An exposed β-strand poses a twofold chemical problem for a binder: its backbone offers hydrogen bonds in a fixed register, while its side chains mix charge with nonpolar surface. The site considered here, on a thioesterase domain-containing protein from Alphaproteobacteria, combines such a strand with a neighboring helix. The binder is a 66-residue minibinder. All structures and binding effects described are predicted by computation, not measured in a laboratory.

Target sequence: MTDQLAGRLTEFGHRLDVRVYFEDTDFSGVVYHARYLHFLERGRTDYLRLHGIGHRELMDGAFGEPMAFAVRRMEIEFLAPARIDDVLTVETRTALLGGARVVLDQRILKGSKVLIEAKVKVAVISPEGKPRRMPPAVAERLQPAGAADAP

Starting binder: GLRIIADVDDPSLAQRFAEAALYALDKARGRDRFKVPLDADGVADAEASPDHIELRAGDNTARIEF

The predicted pose of the binder on its target:
């Protein structure tokens, strides 16, 4: 049952399917630009969950001190629109992993067509907004696929 | 295509600031400068020109390029 809502891990990293509903679109049936940001966030959240990193558990201190992921920078290219009833695929992967930050590459596709490209820089923070080092257990789970093959 | 870059000092604002910049796209018609609410807590200054829109609230910025 819950598996129908979850995305899946892939060679690229992670995929989550979303359907465009009427509420996501303007009068002409074209998806509002801001809705893509919500689709991208769902992809990031599901990516973390499939790696055993839930936002609630992170804030509750499951990995040590209470902490959260917070977006510091978004770069988003809107290449082509989606429309009502489209089924989209949100792809997410770790592009770069540092001590306190991670860069995620994301795409939104319709079939093989790329509609959105994004690069998202995420920091680890305390509940008060202070920088924190990423716990080793979290870092291990978020390693880029290429980094796992490195010496 | 349309491109957005959002860069924030306050990480609680990152997605809302990007969304505010995108909503400013509709509000910019016929205006060069205007205010965009971020939520109940704040307001961003918006500046529109023919090829971009820029929002600023302190050190937080977003830019939409056409």
């Amino acid at each position: 049952m819950t598996d129908q809502l979850a995305g899946r891990l892939t060679e690229f990293g992670h995929r989550l399917d979303v359907r465009v509903y009427f509420e996501d679109t303007d009068f002409s049936g074209v998806v509002y630009h801001a809705r893509y940001l919500h689709f991208l966030e769902r992809g990031r959240t599901d990516y973390l969950r499939l790696h055993g990193i839930g936002h609630r558990e992170l804030m509750d201190g499951a990995f040590g001190e209470p902490m959260a992921f917070a977006v510091r920078r978004m770069e988003i290219e809107f290449l082509a629109p989606a429309r009502i009833d489209d089924v989209l695929t949100v792809e997410t992967r770790t592009a770069l992993l540092g001590g306190a930050r991670v860069v995620l590459d994301q795409r939104i596709l319709k079939g093989s067509k790329v509609l959105i490209e994004a690069k998202v820089k995420v920091a680890v923070i305390s509940p008060e907004g202070k920088p924190r080092r990423m716990p080793p257990a979290v870092a291990e789970r978020l390693q880029p696929a290429g980094a796992a093959d490195a010496p | 295509g349309l491109r957005i870059i959002a860069d924030v000092d306050d990480p609680s604002l990152a997605q809302r600031f990007a969304e505010a910049a995108l909503y400013a796209l509709d509000k910019a018609r016929g205006r060069d400068r205007f205010k965009v609410p971020l939520d109940a807590d704040g307001v961003a200054d918006a500046e529109a020109s023919p090829d971009h829109i820029e929002l600023r609230a302190g050190d937080n910025t977003a830019r939409i390029e056409f």

In the starting model, the binder's first strand pairs with the target strand, with Leu2, Ile4, Ala6 and Val8 forming backbone hydrogen bonds to target Phe78, Ile76, Met74 and Arg72, respectively. Binder Arg3 forms salt bridges with target Glu75 and Glu77, and binder Asp7 with target Arg73. The binder's first helix lies against target His33, Ala34, Leu37, His38 and Glu41. Each variant is made from, and compared with, the running best, initially this design.

A18R/L22G/Y23K alters the binder helix, where Ala18 grazes target Leu37 and Met74, Leu22 rests against target His33, Ala34, Leu37 and Phe78, and Tyr23 meets target Ala34. For this variant, predicted binding is lower, and the starting design stays. No reliable pose emerges. Loss of the leucine's packing, a helix-weakening glycine and a charge beside nonpolar residues could each contribute.

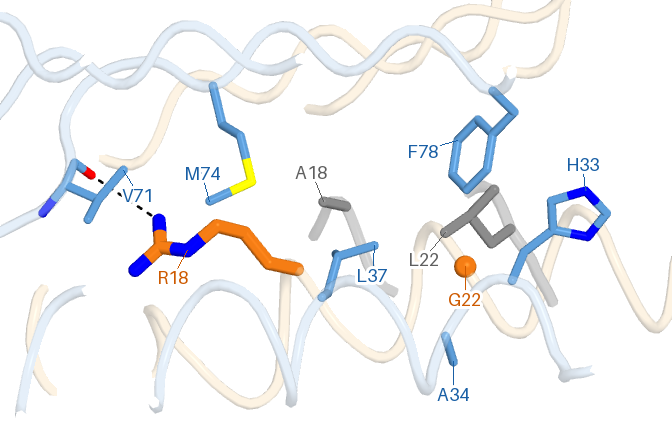
A18R and L22G near target His33, Leu37, Met74 and Phe78, with old side chains gray, new ones orange and target residues blue. The close-ups each come from a single predicted structure, whose polar contacts are dashed; a bond that most other predictions lack is treated as absent in the text.

A18L changes only the binder alanine that lightly touches target Leu37 and Met74. The mutation renders the binder more potent in predicted binding and gives the new running best. Leu18 packs against target Met74, although binder Ile4 loses its packing with target Ile76. The larger nonpolar side chain probably fills space that alanine leaves empty.

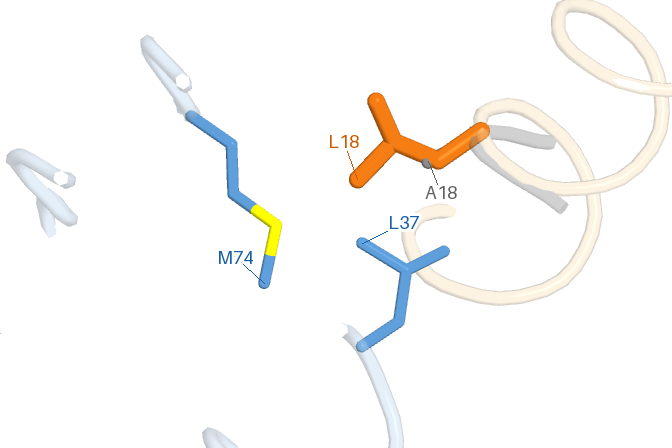
A18L beside target Leu37 and Met74.

I4Q/Q15S/L18R replaces binder residues that pack against target Phe78, Leu37 and Met74, respectively, with Ile4 also bonded to the backbone of target Ile76. The prediction flags a large affinity loss, and the variant is set aside. The binder cannot be placed with confidence. Polar and charged groups plausibly suit this nonpolar surface poorly, though no single mutation can be blamed.

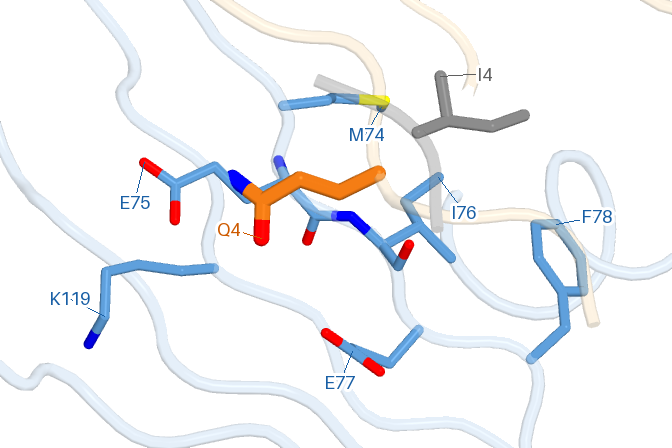
I4Q, laid onto the earlier design's pose, near target Met74, Ile76 and Phe78.

V8F/P11I/Q15V changes binder Val8, which lies against target Arg72, Pro11, which meets target Ala70 and Arg72, and Gln15, which meets target Leu37. For this combination, computed binding is about steady, and the running best is unchanged. Phe8 adds packing with target Val71 and Met74, Ile11 contacts target Ala70 and Ile125, and binder Tyr23 and Asp26 reach target Tyr32. However, Val15 only brushes target Leu37, and binder Leu18 leaves target Met74, so gains and losses may cancel.

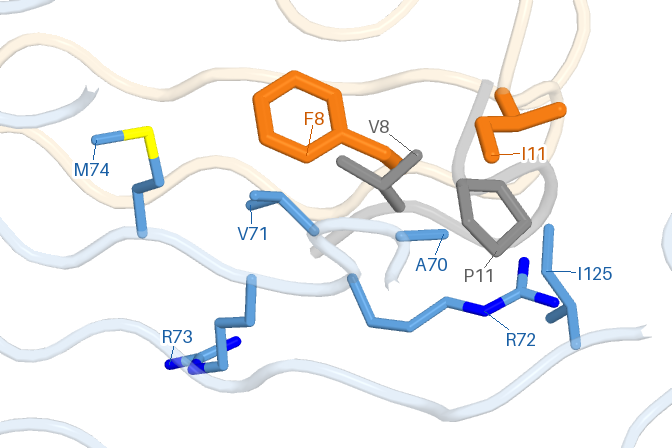
V8F and P11I among target Ala70, Val71, Arg72, Met74 and Ile125.

L2P/D7A/E19K involves three kinds of contact: binder Leu2 packs against target His33 and Phe78, Asp7 pairs with the charge of target Arg73, and Glu19 hydrogen-bonds to target His38. The mutations are predicted to render the binder far less potent and are not kept. No dependable complex results. Proline lacks the amide hydrogen used in strand pairing, which may disrupt the bond to target Phe78, but both charge changes could also matter.

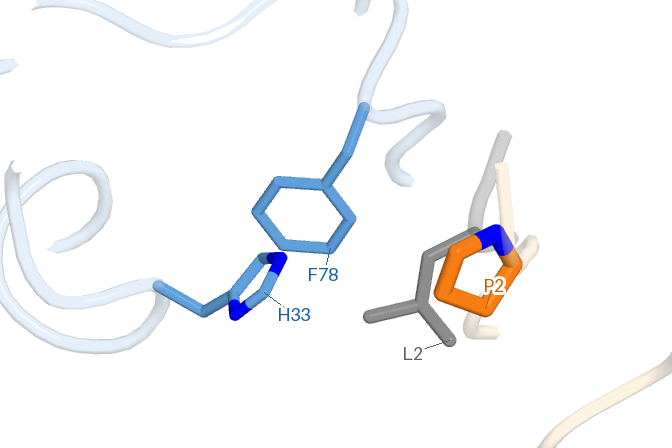
L2P beside target His33 and Phe78.

A6Y enlarges a binder strand residue whose only contact is a backbone hydrogen bond with target Met74. The model flags an affinity loss, so alanine stays. Tyr6 keeps that bond and packs against target Leu37 and Met74, but the salt bridges from binder Arg3 to target Glu77 and from binder Asp7 to target Arg73 disappear. The bulky ring may shift the strand enough to cost more than its packing returns.

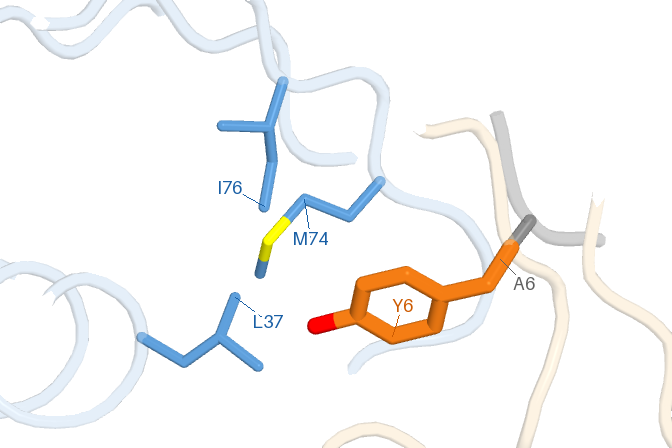
A6Y with target Leu37, Met74 and Ile76.

I5M/D7A/L22A replaces binder Ile5, which lies against target Glu75, Asp7, the partner of target Arg73, and Leu22, which covers target His33, Ala34 and Leu37. For this variant, binding is expected to be lower, and it is dropped. Its pose is uncertain. Trimming a salt-bridging residue and a broadly packed leucine to alanine is a likely cause, though their effects cannot be separated.

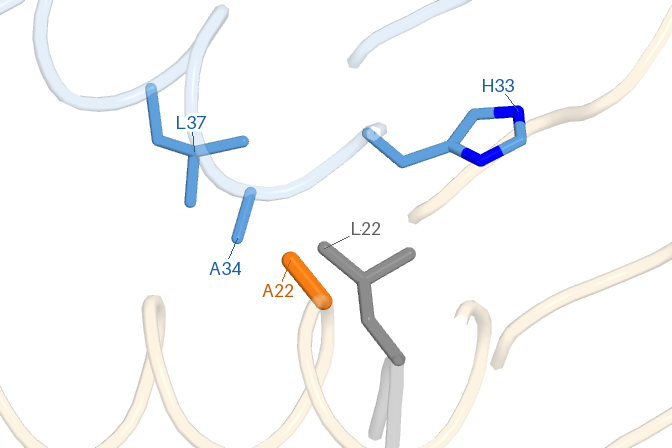
L22A beside target His33, Ala34 and Leu37.

L2F exchanges the binder leucine that packs against target His33 and Phe78 and bonds to the latter's backbone. It renders the binder more potent in the prediction and joins the running best. Phe2 has the same partners and the same backbone bond. A flat aromatic ring may simply fit the two target rings better than a branched chain does.

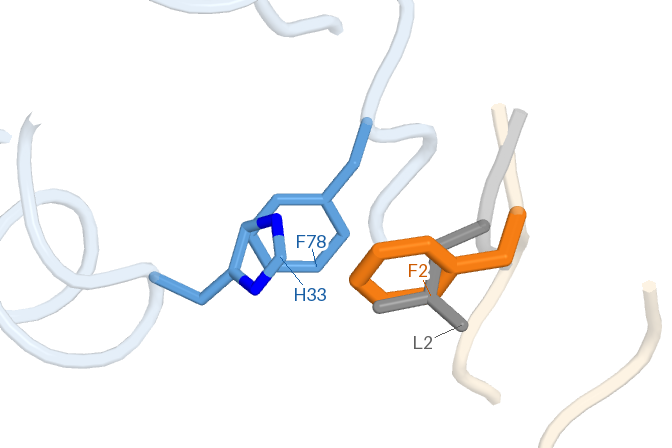
L2F beside target His33 and Phe78.

D9E/L18V/L22T changes binder Asp9, a loop residue with a backbone hydrogen bond to target Arg72, Leu18, which meets target Met74, and Leu22, which spans target His33, Ala34, Leu37 and Phe78. The computation flags a probable affinity loss, and the variant is not adopted. Glu9 retains the bond and Val18 contacts target Leu37 and Met74, but Thr22 reaches only target His33. The smaller, more polar threonine is the most visible suspect, although it is not tested alone.

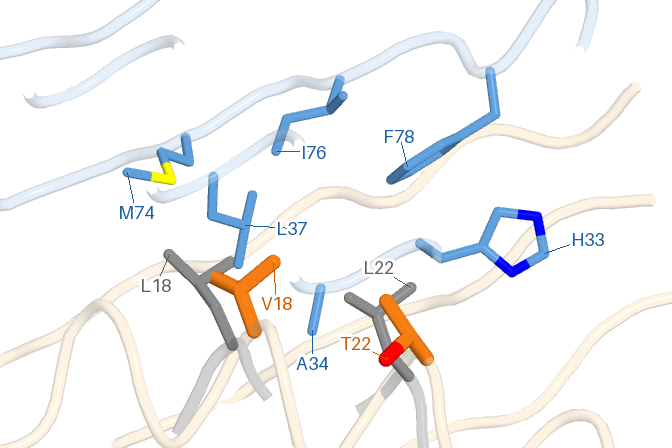
L22T and L18V facing target His33, Ala34, Leu37, Met74 and Phe78.

D10E lengthens a binder loop residue that only skims target Arg72. For D10E, predicted binding is far lower, so aspartate remains. Glu10 has no persistent target contact, and target Arg72 loses both its packing with binder Val8 and its hydrogen bond with binder Asp9. Aspartate often stabilizes the start of a helix, and here it may hold the preceding loop in position.

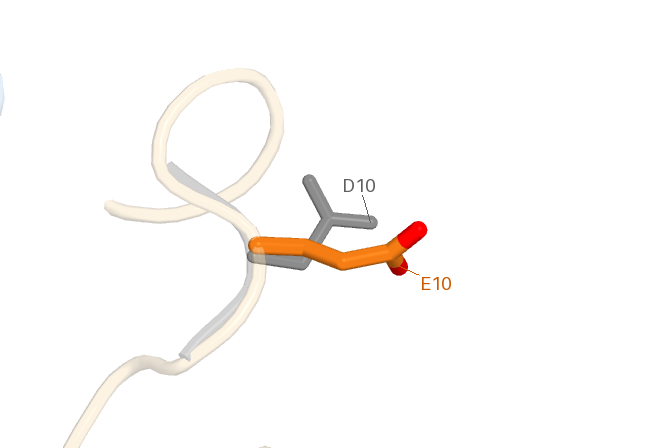
D10E, with no target residue near enough to be drawn.

Q15M/A46V/F66Y combines a mutation at binder Gln15, now touching target Leu37 and hydrogen-bonding to target His38, with two at positions lacking stable target contacts. The set renders the binder more potent in modelled binding and becomes the running best. Met15 lies against target Leu37, His38 and Glu41, while Val46 and Tyr66 stay off the interface. A long, flexible nonpolar chain plausibly suits this helix face, but the other mutations may act through the binder's fold.

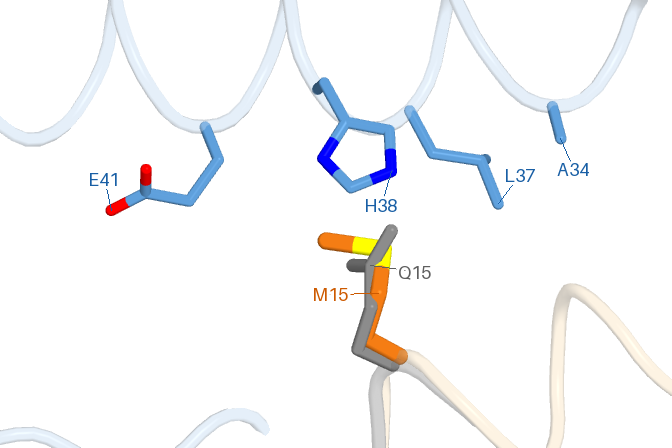
Q15M with target Ala34, Leu37, His38 and Glu41.

D7Y replaces the binder aspartate that packs against target Arg73 and forms a salt bridge with it. The prediction points to an affinity loss, and Asp7 is retained. Tyr7 still lies against the arginine and hydrogen-bonds to it, suggesting that a neutral partner cannot fully replace the complementary charge.

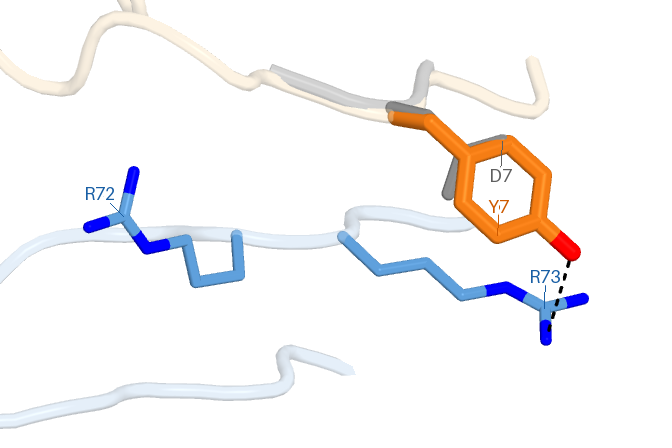
D7Y beside target Arg72 and Arg73.

F2M changes the binder ring that rests against target His33 and Phe78. For F2M, computed binding is lower, and phenylalanine stays. Met2 preserves these contacts, and binder Leu18 and Glu19 even gain packing with target Leu37 and Ala34, respectively. The contacts alone do not explain the loss, but it agrees with a preference for a rigid ring here.

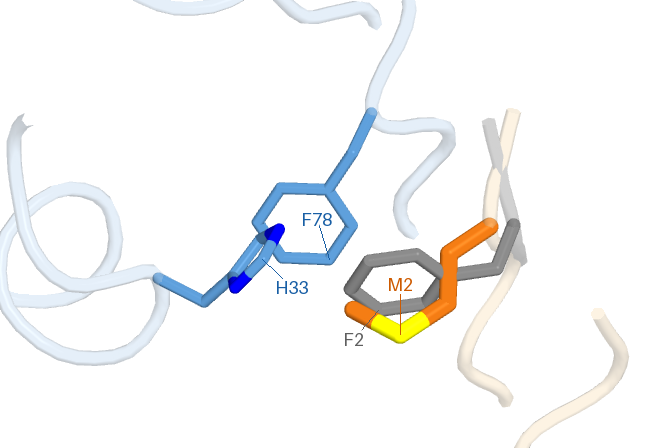
F2M beside target His33 and Phe78.

I4L/D26R/I53L alters binder Ile4, which bonds to the backbone of target Ile76 and packs against target Phe78, and two residues without lasting target contacts. Together the mutations are predicted to render the binder more potent, and all are carried forward. Leu4 keeps the backbone bond and moves its packing to target Ile76, Arg26 grazes target Tyr32, and Leu53 remains off the interface. Leucine's shape may fit better between the strands, though the credit belongs to the set.

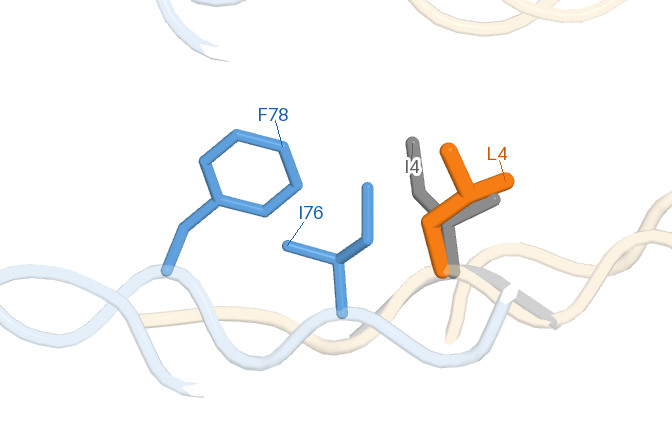
I4L with target Ile76 and Phe78.

F2Y/I5H/R26L changes binder Phe2, against target His33 and Phe78, Ile5, against target Glu75, and Arg26, at the edge of target Tyr32. The model signals an affinity loss, and the running best stands. Tyr2 and Leu26 keep their predecessors' contacts, while His5 adds packing with target Arg73 and a hydrogen bond to target Glu75. However, binder Arg3 loses its salt bridge to that glutamate, and binder Asp7 and Met15 lose packing with target Arg73 and His38. Histidine may compete for its neighbors' partners, although the other mutations could share the cost.

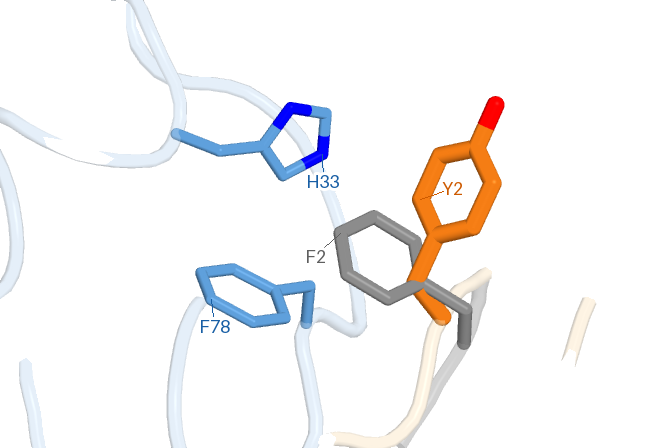
F2Y beside target His33 and Phe78.

E65D shortens a residue on the binder's fifth strand that has no consistent target contact. For E65D, predicted binding is essentially steady, and the mutation is not taken up. Asp65 likewise stays clear of the target, which fits the neutral result, although binder Leu4 loses its packing with target Ile76 for no evident reason.

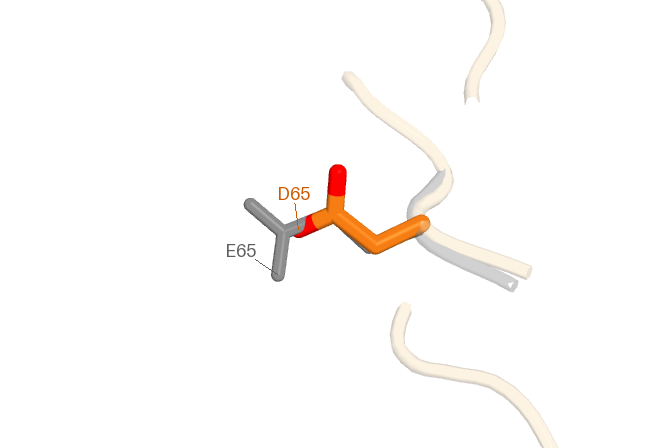
E65D, with no target residue near enough to be drawn.

The overall best design carries L2F/I4L/Q15M/A18L/D26R/A46V/I53L/F66Y. It is predicted to bind far better than the starting design, and its interface is modelled with confidence.

Final binder: GFRLIADVDDPSLAMRFLEAALYALRKARGRDRFKVPLDADGVADVEASPDHLELRAGDNTARIEY

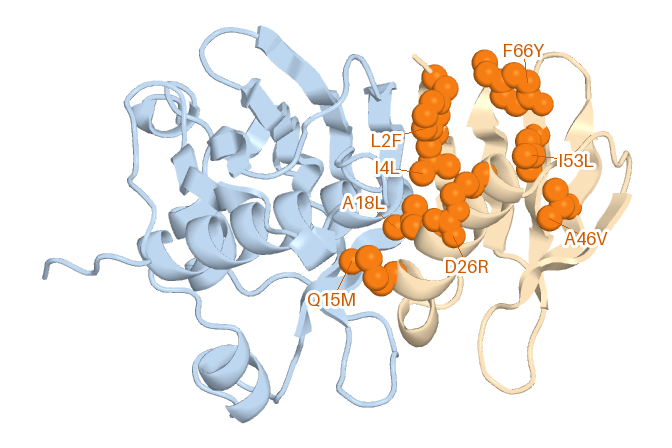
The whole final complex, with the target pale blue, the binder pale orange and side chains that differ from the start shown as orange spheres.

The predictions favor a binder strand that pairs through positions 2, 4, 6 and 8 with the target backbone from Phe78 to Arg72. Along it, they favor phenylalanine at 2 against target His33 and Phe78, an aliphatic residue such as leucine at 4, and a small residue at 6. Between these, the preferred designs match charges, with binder Arg3 facing target Glu75 and Glu77 and binder Asp7 facing target Arg73, and they keep Asp10 in the following loop. On the binder helix, they place leucine at 18 against target Met74 and, on evidence from combined mutations, methionine at 15 and leucine at 22 over the surface around target Leu37. The changes to avoid are a bulky ring at binder position 6, loss of the charge at 7 and lengthening of Asp10. Less certainly, because they appear only in combinations, the predictions also disfavor proline at 2, a polar residue at 4, arginine at 18 and a small residue at 22.